The target is the tyrosine-protein kinase PtkA from Mycobacteriales.

Target sequence: MTDTLVIFDLDGTLTDSAEGIVASFRHALDAVGAPVPDGDLVSMIVGPPMPHTLSRLGLGDRVDEAIAAYRADYTTRGWAMNRVFDGIPELLDDLRTAGVRLAVATSKAEPTAQRILEHFELHEHFEVIAGASPDGTRARKADVVARALELLGDVPERVLMIGDRAHDVEGAAEHGIDTVVVGWGYGREDFAGPDAARPAAHVATVDDLREVLGV

Starting nanobody, numbered sequentially along the chain: QVQLQESGGGLVQAGDSLRLSCTTSGSTSGIKIMGWFRQAPGEEREFGASITSSGIEMYADSVKGRFTISRDNAKNTVYLQMNSLKAEDTAVYYCAADYEVRFLNRDEYEYWGQGTQVTVSS

Modelled complex:
Amino acid sequence: MTDTLVIFDLDGTLTDSAEGIVASFRHALDAVGAPVPDGDLVSMIVGPPMPHTLSRLGLGDRVDEAIAAYRADYTTRGWAMNRVFDGIPELLDDLRTAGVRLAVATSKAEPTAQRILEHFELHEHFEVIAGASPDGTRARKADVVARALELLGDVPERVLMIGDRAHDVEGAAEHGIDTVVVGWGYGREDFAGPDAARPAAHVATVDDLREVLGV
Amino acid sequence: QVQLQESGGGLVQAGDSLRLSCTTSGSTSGIKIMGWFRQAPGEEREFGASITSSGIEMYADSVKGRFTISRDNAKNTVYLQMNSLKAEDTAVYYCAADYEVRFLNRDEYEYWGQGTQVTVSS
């Protein structure tokens, strides 16, 4: 097992962060006088980089203001409206005891991801915590995975991604990395239909994930 | 301990479907994972698909969307449904089983069947 790396997504995989993200998203739109979109906001906005999401809302010249408002609110209020999914701390402990190396690759801004993991006392499990760059130049999941591998330096022969959204599967696949998709996150709709991204496995619960990983 | 018997191989045309079966006997209650592998002439044996005792399915990139693994616990049988077959799917298909799940080590199964030939003509 010591020749194995498992890379985790953060939002919707390790942490149940939808409440905070939605709250700061609504704050950002209110700050620029824009209406909140109809439909399932969690499915729409949790997972992808928030600057990309806001850029697609037709805000015109208000988009930079909305991004700044989101970040100001999220880094002061929304980031703490968060919790760890049940069973995750024990899973991470057991993986480390088995000699599995651990990293995070998230579309969330890297300093904020670090802060969240420190707050929940999970940061010590991970050799590498890679996230989006604050300036937006590193935002795609594939680019964040690349940063995680670069920071690690000595990449094991076997690498596995754990995520909840289609972009986790797609981003990892650019590096030849298989993904196990978790069902407790926010991407349930991503995998419907004949053209959907296809992970190596789907698991419904943390206990199922433990079974697949052999811990 | 556990014995594995494959069946259902044969000759088919490209685009056809075929279902392989693997029946287990012996200490079947201890099996935690079963898988299908394949080996084309002159090539290394490669992972295709696997299924845990609880029904969690795992697939290699080369077969995703075309092959489906399933389990019938009442019959102690695991199936591989192969759709949209291509000439490159021609291989000997092996059933494998293990008392331990090690997803990250997808080529180390303790028990193996004798294999069944699948030939896909173009």
């Amino acid at each position: 097992m010591t020749d194995t790396l498992v890379i985790f997504d953060l939002d919707g995989t390790l942490t149940d962060s939808a409440e905070g993200i939605v709250a700061s998203f609504r704050h950002a739109l209110d700050a620029v006088g824009a209406p909140v979109p109809d439909g399932d906001l969690v499915s729409m906005i949790v997972g992808p980089p928030m600057p990309h999401t806001l850029s697609r809302l037709g805000l015109g010249d208000r988009v930079d203001e909305a991004i700044a408002a989101y970040r100001a609110d999220y880094t002061t209020r929304g980031w703490a409206m968060n919790r760890v999914f049940d069973g995750i701390p024990e899973l991470l402990d057991d993986l480390r005891t088995a000699g599995v190396r651990l990293a995070v690759a998230t579309s969330k801004a890297e300093p904020t991801a670090q802060r969240i993991l420190e707050h929940f006392e999970l940061h010590e499990h991970f050799e590498v915590i890679a996230g989006a760059s604050p300036d937006g130049t590193r935002a795609r999941k594939a680019d964040v995975v690349a940063r995680a591998l670069e920071l690690l330096g000595d990449v094991p022969e076997r690498v596995l991604m754990i995520g909840d959204r289609a972009h986790d599967v797609e981003g990892a696949a650019e590096h030849g990395i298989d993904t196990v998709v978790v069902g407790w996150g926010y991407g349930r709709e991503d995998f419907a239909g004949p053209d959907a991204a296809r992970p190596a496995a789907h698991v419904a619960t943390v206990d199922d994930l433990r079974e697949v990983l052999g811990v | 301990q556990v014995q594995l018997q494959e069946s259902g191989g044969g000759l088919v045309q490209a685009g056809d479907s075929l279902r392989l079966s693997c029946t287990t006997s012996g200490s079947t209650s201890g099996i935690k994972i079963m898988g299908w592998f394949r080996q084309a002439p002159g090539e290394e044996r490669e992972f295709g698909a696997s299924i845990t005792s609880s029904g969690i399915e795992m697939y290699a990139d080369s077969v995703k969307g075309r092959f489906t693994i399933s389990r019938d616990n009442a019959k102690n049988t695991v199936y591989l449904q192969m759709n949209s077959l291509k000439a490159e799917d021609t291989a000997v298909y092996y059933c494998a089983a293990d008392y331990e799940v090690r997803f990250l080590n997808r080529d180390e199964y303790e028990y193996w069947g004798q294999g069944t030939q699948v030939t896909v003509s173009s």

All structures and changes in binding described here are computed predictions, not measurements.

## Mutant 1: positions 103 and 105

F103L+N105E is predicted to weaken binding greatly against the starting design, our first reference. In the binder's CDR3, F103 rests on target L160 and forms a backbone hydrogen bond with target V212, while N105 has no stable partner. The mutant cannot be placed reliably on the target. Losing the aromatic ring is a plausible cause, but the two mutations cannot be separated.

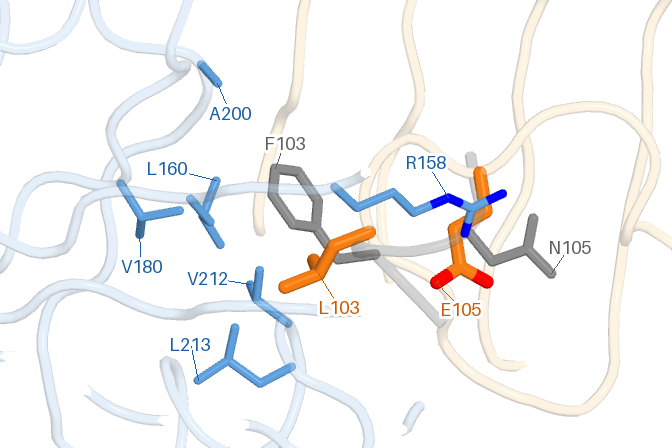
F103L+N105E overlaid on the reference pose near target L160 and V212, with old side chains gray, new ones orange and target residues blue. The close-ups each come from a single predicted structure, whose polar contacts are dashed; the text goes by what most predictions agree on, which may be fewer bonds.

## Mutant 2: positions 58, 104 and 109

M58I+L104S+Y109W is also expected to hurt badly. In the reference, M58 lies against target A201 and V212, L104 meets target L160, and Y109 makes no lasting contact. No dependable pose emerges. A small, polar serine probably suits that hydrophobic surface poorly, though the other mutations may contribute.

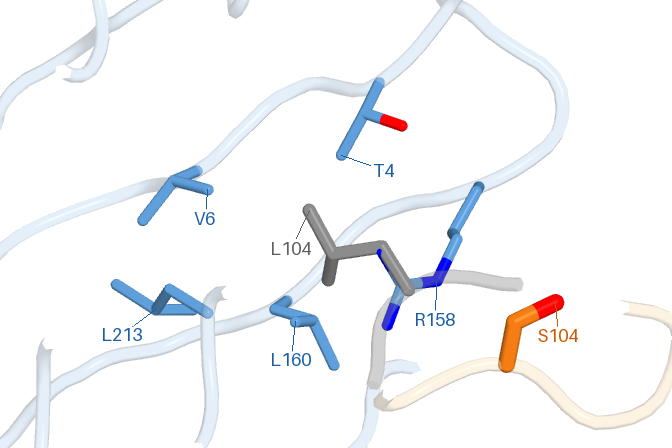
L104S beside target T4, V6, L160 and L213.

## Mutant 3: position 54

S54R is predicted to strengthen binding. This CDR2 serine hydrogen-bonds to target E211. Arginine forms salt bridges with both target D208 and E211, and its backbone also hydrogen-bonds to E211. A long, positive side chain appears well matched to this acidic helix. The mutant becomes the reference.

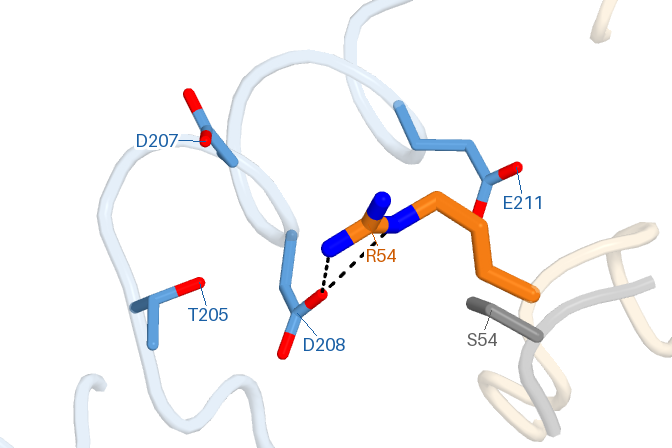
S54R beside target D207, D208 and E211.

## Mutant 4: positions 56, 57 and 105

A large loss of binding is predicted for I56L+E57K+N105D. I56 contacts target V203, D208, E211 and V212, whereas leucine loses both valines. Binder position 57 stays peripheral, and D105 trades a hydrogen bond to target R158 for a salt bridge. The lost hydrophobic packing may outweigh that new charge pair.

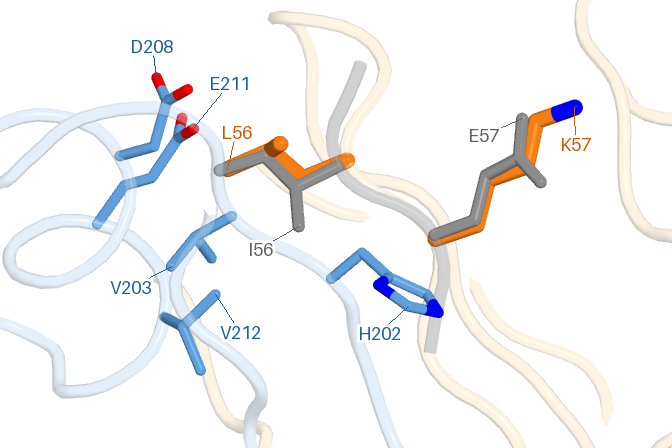
I56L+E57K near target V203, D208, E211 and V212.

## Mutant 5: positions 54, 104 and 105

R54K+L104F+N105D is expected to hurt. Lysine keeps both salt bridges but loses the backbone hydrogen bond to target E211. F104 adds target V6 and R158 to leucine's contacts with T4 and L160, and D105 again pairs with target R158. These apparent gains leave the result largely unexplained: extra contacts need not improve a design.

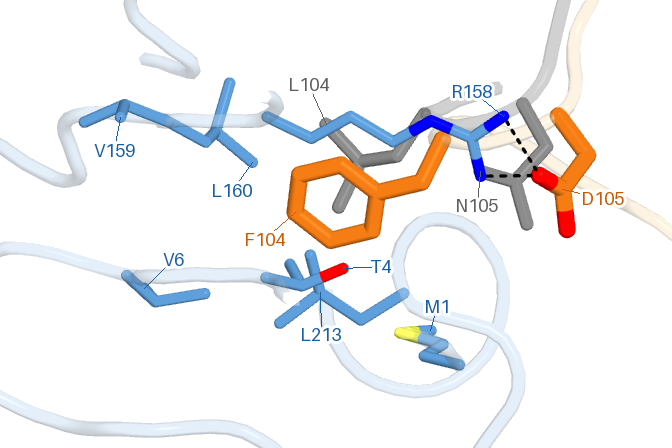
L104F+N105D near target T4, V6, R158 and L160.

## Mutant 6: positions 58 and 106

M58I+R106L is expected to help. Isoleucine only grazes target A201 and V212, where methionine was packed, and leucine gives up arginine's salt bridge to target D178. Elsewhere, binder F103 gains contacts with target T4 and V100 and a backbone hydrogen bond to V212. The benefit may therefore come from CDR3 settling differently, although neither mutation can take sole credit. Both join the reference.

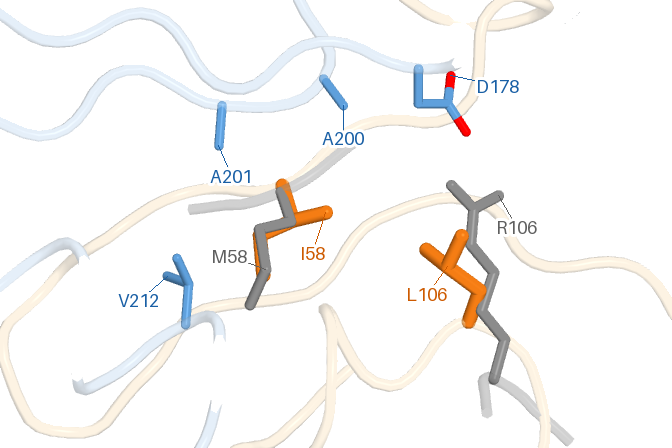
M58I+R106L near target D178, A201 and V212.

## Mutant 7: positions 54, 101 and 107

R54K+V101P+D107K is predicted to weaken binding. K54 pairs with target D208 and E211 but again lacks the backbone hydrogen bond. P101 touches target E211 where valine touched V212, and K107 loses aspartate's marginal contact with target R158. Proline may constrain the loop unfavorably, since binder F103 also shifts and loses its backbone bond to target L213.

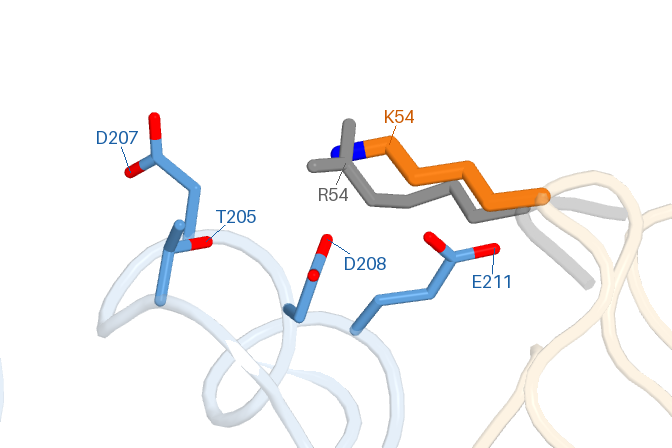
R54K beside target D207, D208 and E211.

## Mutant 8: positions 52 and 103

With T52Y+F103L, predicted binding weakens sharply. Tyrosine lies against target E211 and V212 but loses threonine's hydrogen bond to E211. L103 keeps much of phenylalanine's packing, yet its backbone bonds to target R158 instead of V212 and L213. Either change in hydrogen bonding could be costly.

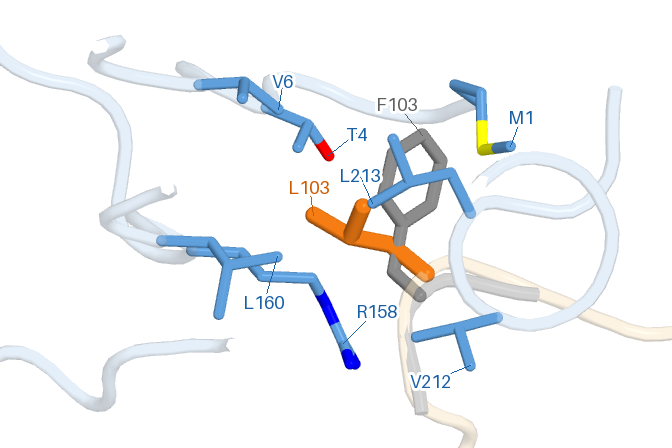
F103L among target T4, R158, L160, V212 and L213.

## Mutant 9: positions 54, 56 and 103

R54N+I56F+F103G is expected to hurt severely, and it yields no trustworthy pose. Asparagine removes the charge facing target D208, phenylalanine adds bulk beside target V212, and glycine deletes the ring that covered target L160 and L213. Any of these could be responsible.

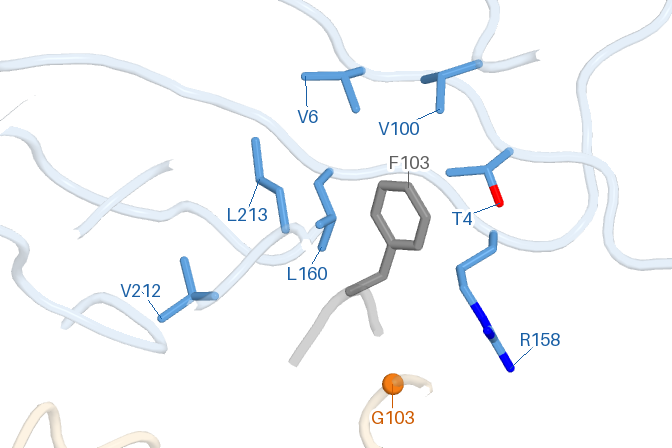
F103G overlaid on the reference pose near target V100, L160 and L213.

## Mutant 10: positions 54, 58 and 102

Binding is predicted to weaken greatly with R54T+I58Q+R102K. In the reference, I58 and R102 only brush the target, while R54 forms a salt bridge with target D208. Losing that charge pair is a reasonable suspect, but the mutant's placement is too uncertain to tell.

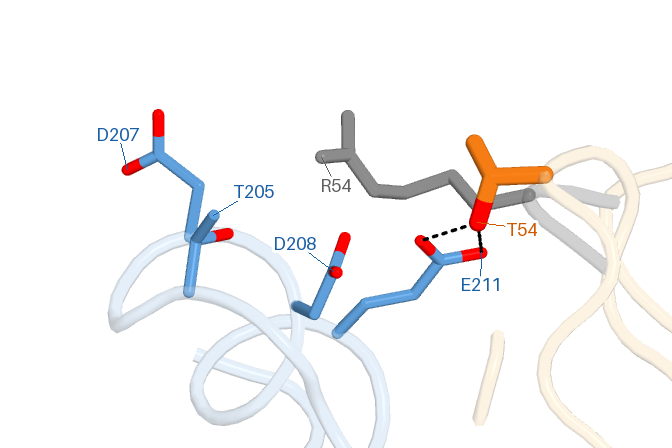
R54T with target D207, D208 and E211.

## Mutant 11: positions 33, 53 and 109

I33E+S53R+Y109F is predicted to strengthen binding. Binder positions 33 and 109 have no persistent contact before or after, and R53 loses serine's hydrogen bond to target E211, so direct contacts do not explain the gain. The effect may be indirect: binder I58 and F103 now pack against target V212, and the L104 backbone hydrogen-bonds to target T4. All three mutations are carried into the reference.

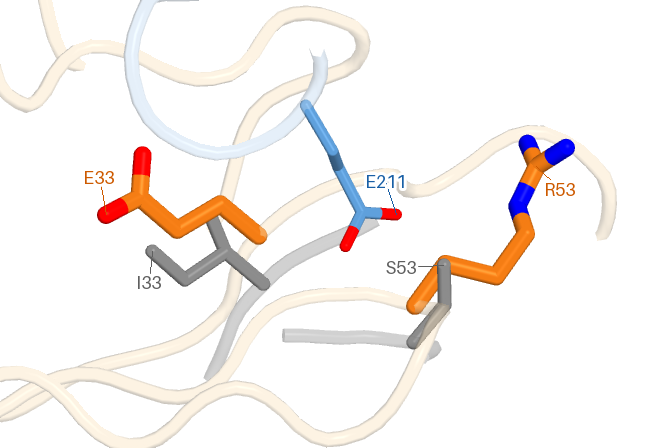
I33E+S53R, shown with target E211.

## Mutant 12: position 104

L104Y is expected to hurt greatly. Leucine nestles among target T4, V6, L160 and L213, with its backbone bonded to T4. Tyrosine loses all of this and lies against target R158 and D178 instead. As a single mutation, it suggests that this mostly hydrophobic patch cannot accommodate a larger ring with a polar tip.

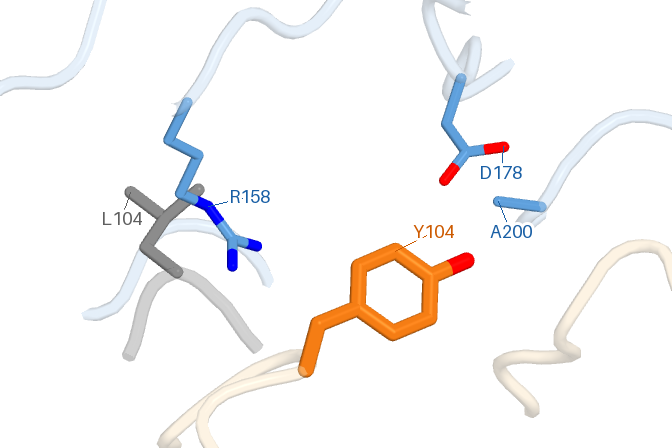
L104Y near target R158, D178 and A200, with the reference binder overlaid on the mutant's pose.

## Mutant 13: positions 54, 101 and 106

Much weaker binding is predicted for R54S+V101P+L106R. Serine still hydrogen-bonds to target E211 but cannot keep the salt bridge to D208. Proline leaves target E211 and V212 for G214, while binder position 106 remains marginal. Binder L104 also loses its hydrogen bond to target T4 and its contact with V6, so both CDR2 and CDR3 may suffer.

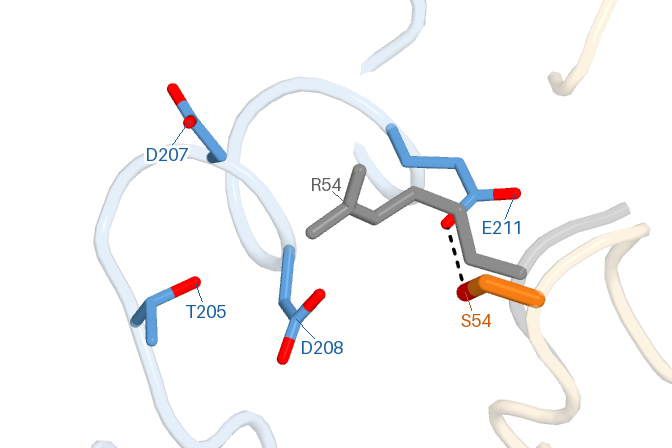
R54S beside target D208 and E211.

## Mutant 14: position 56

I56F is predicted to weaken binding sharply. Isoleucine sits against target D208 and V212, and phenylalanine reaches V203 and E211 as well. However, binder V101 loses target E211 and binder L104 loses target V6. The ring may gain its local contacts by disturbing the fit of CDR3.

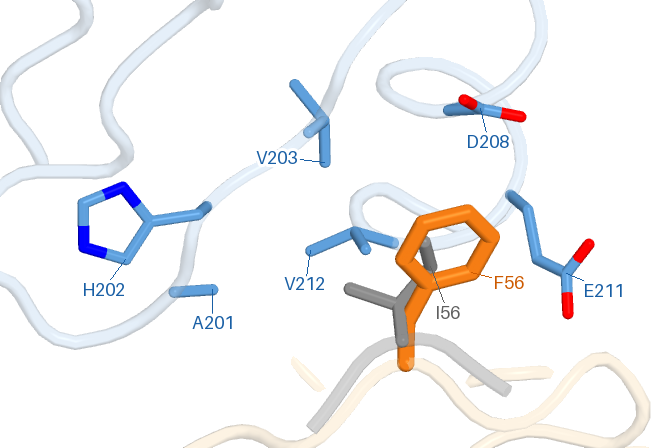
I56F among target V203, D208, E211 and V212.

## Mutant 15: positions 56 and 106

I56H+L106W is expected to hurt badly. Histidine keeps isoleucine's packing partners and adds hydrogen bonds to target D208 and E211. Tryptophan leans on target R158, which leucine hardly reached. As with I56F, binder L104 loses target V6, hinting that a ring at position 56 fits poorly, though L106W may share the blame.

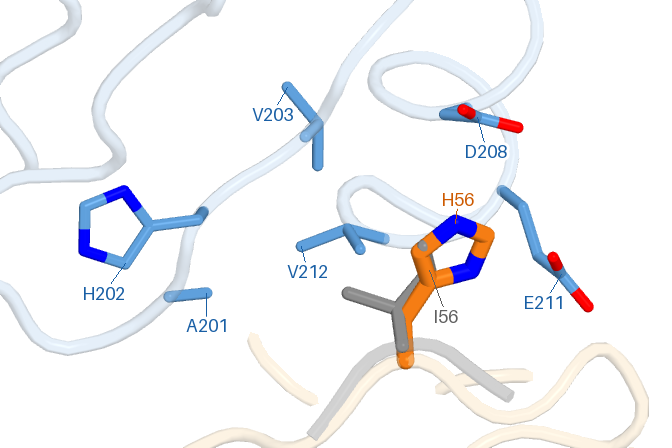
I56H among target D208, E211 and V212.

## What the predictions favor

The best design is mutant 11, which carries I33E+S53R+S54R+M58I+R106L+Y109F relative to the start. It is predicted to bind far more strongly than the starting nanobody, and its interface is modelled with confidence.

Final sequence: QVQLQESGGGLVQAGDSLRLSCTTSGSTSGIKEMGWFRQAPGEEREFGASITRRGIEIYADSVKGRFTISRDNAKNTVYLQMNSLKAEDTAVYYCAADYEVRFLNLDEFEYWGQGTQVTVSS

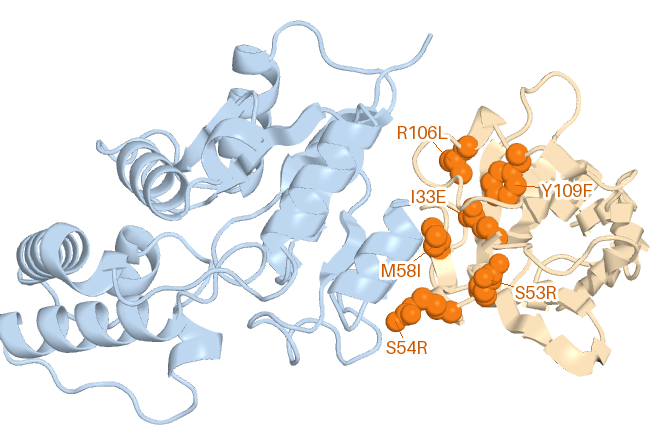
The final complex, with the target pale blue, the binder pale orange and side chains that differ from the start as orange spheres.

Against the target's acidic helix, the predictions favor arginine at binder position 54, which pairs with target D208 and is the only improvement isolated by a single mutation. Beside it, the small, polar T52 hydrogen-bonds to target E211. Compact hydrophobic side chains at binder positions 56, 58 and 101 gather around target V212. Binder Y59 and K64 hydrogen-bond to the target backbone at A200 and R198, respectively, though neither is varied here.

On the hydrophobic surface around target L160, the predictions favor phenylalanine at binder position 103 and leucine at 104, each combining side-chain packing with a backbone hydrogen bond.

The clearest things to avoid in the binder are phenylalanine at 56 and tyrosine at 104. Replacing R54 or F103, or placing proline at 101, also accompanies weaker predicted binding, though always alongside other mutations. Overall, the predictions favor a positive charge at the acidic helix and closely fitting hydrophobic side chains, without added bulk.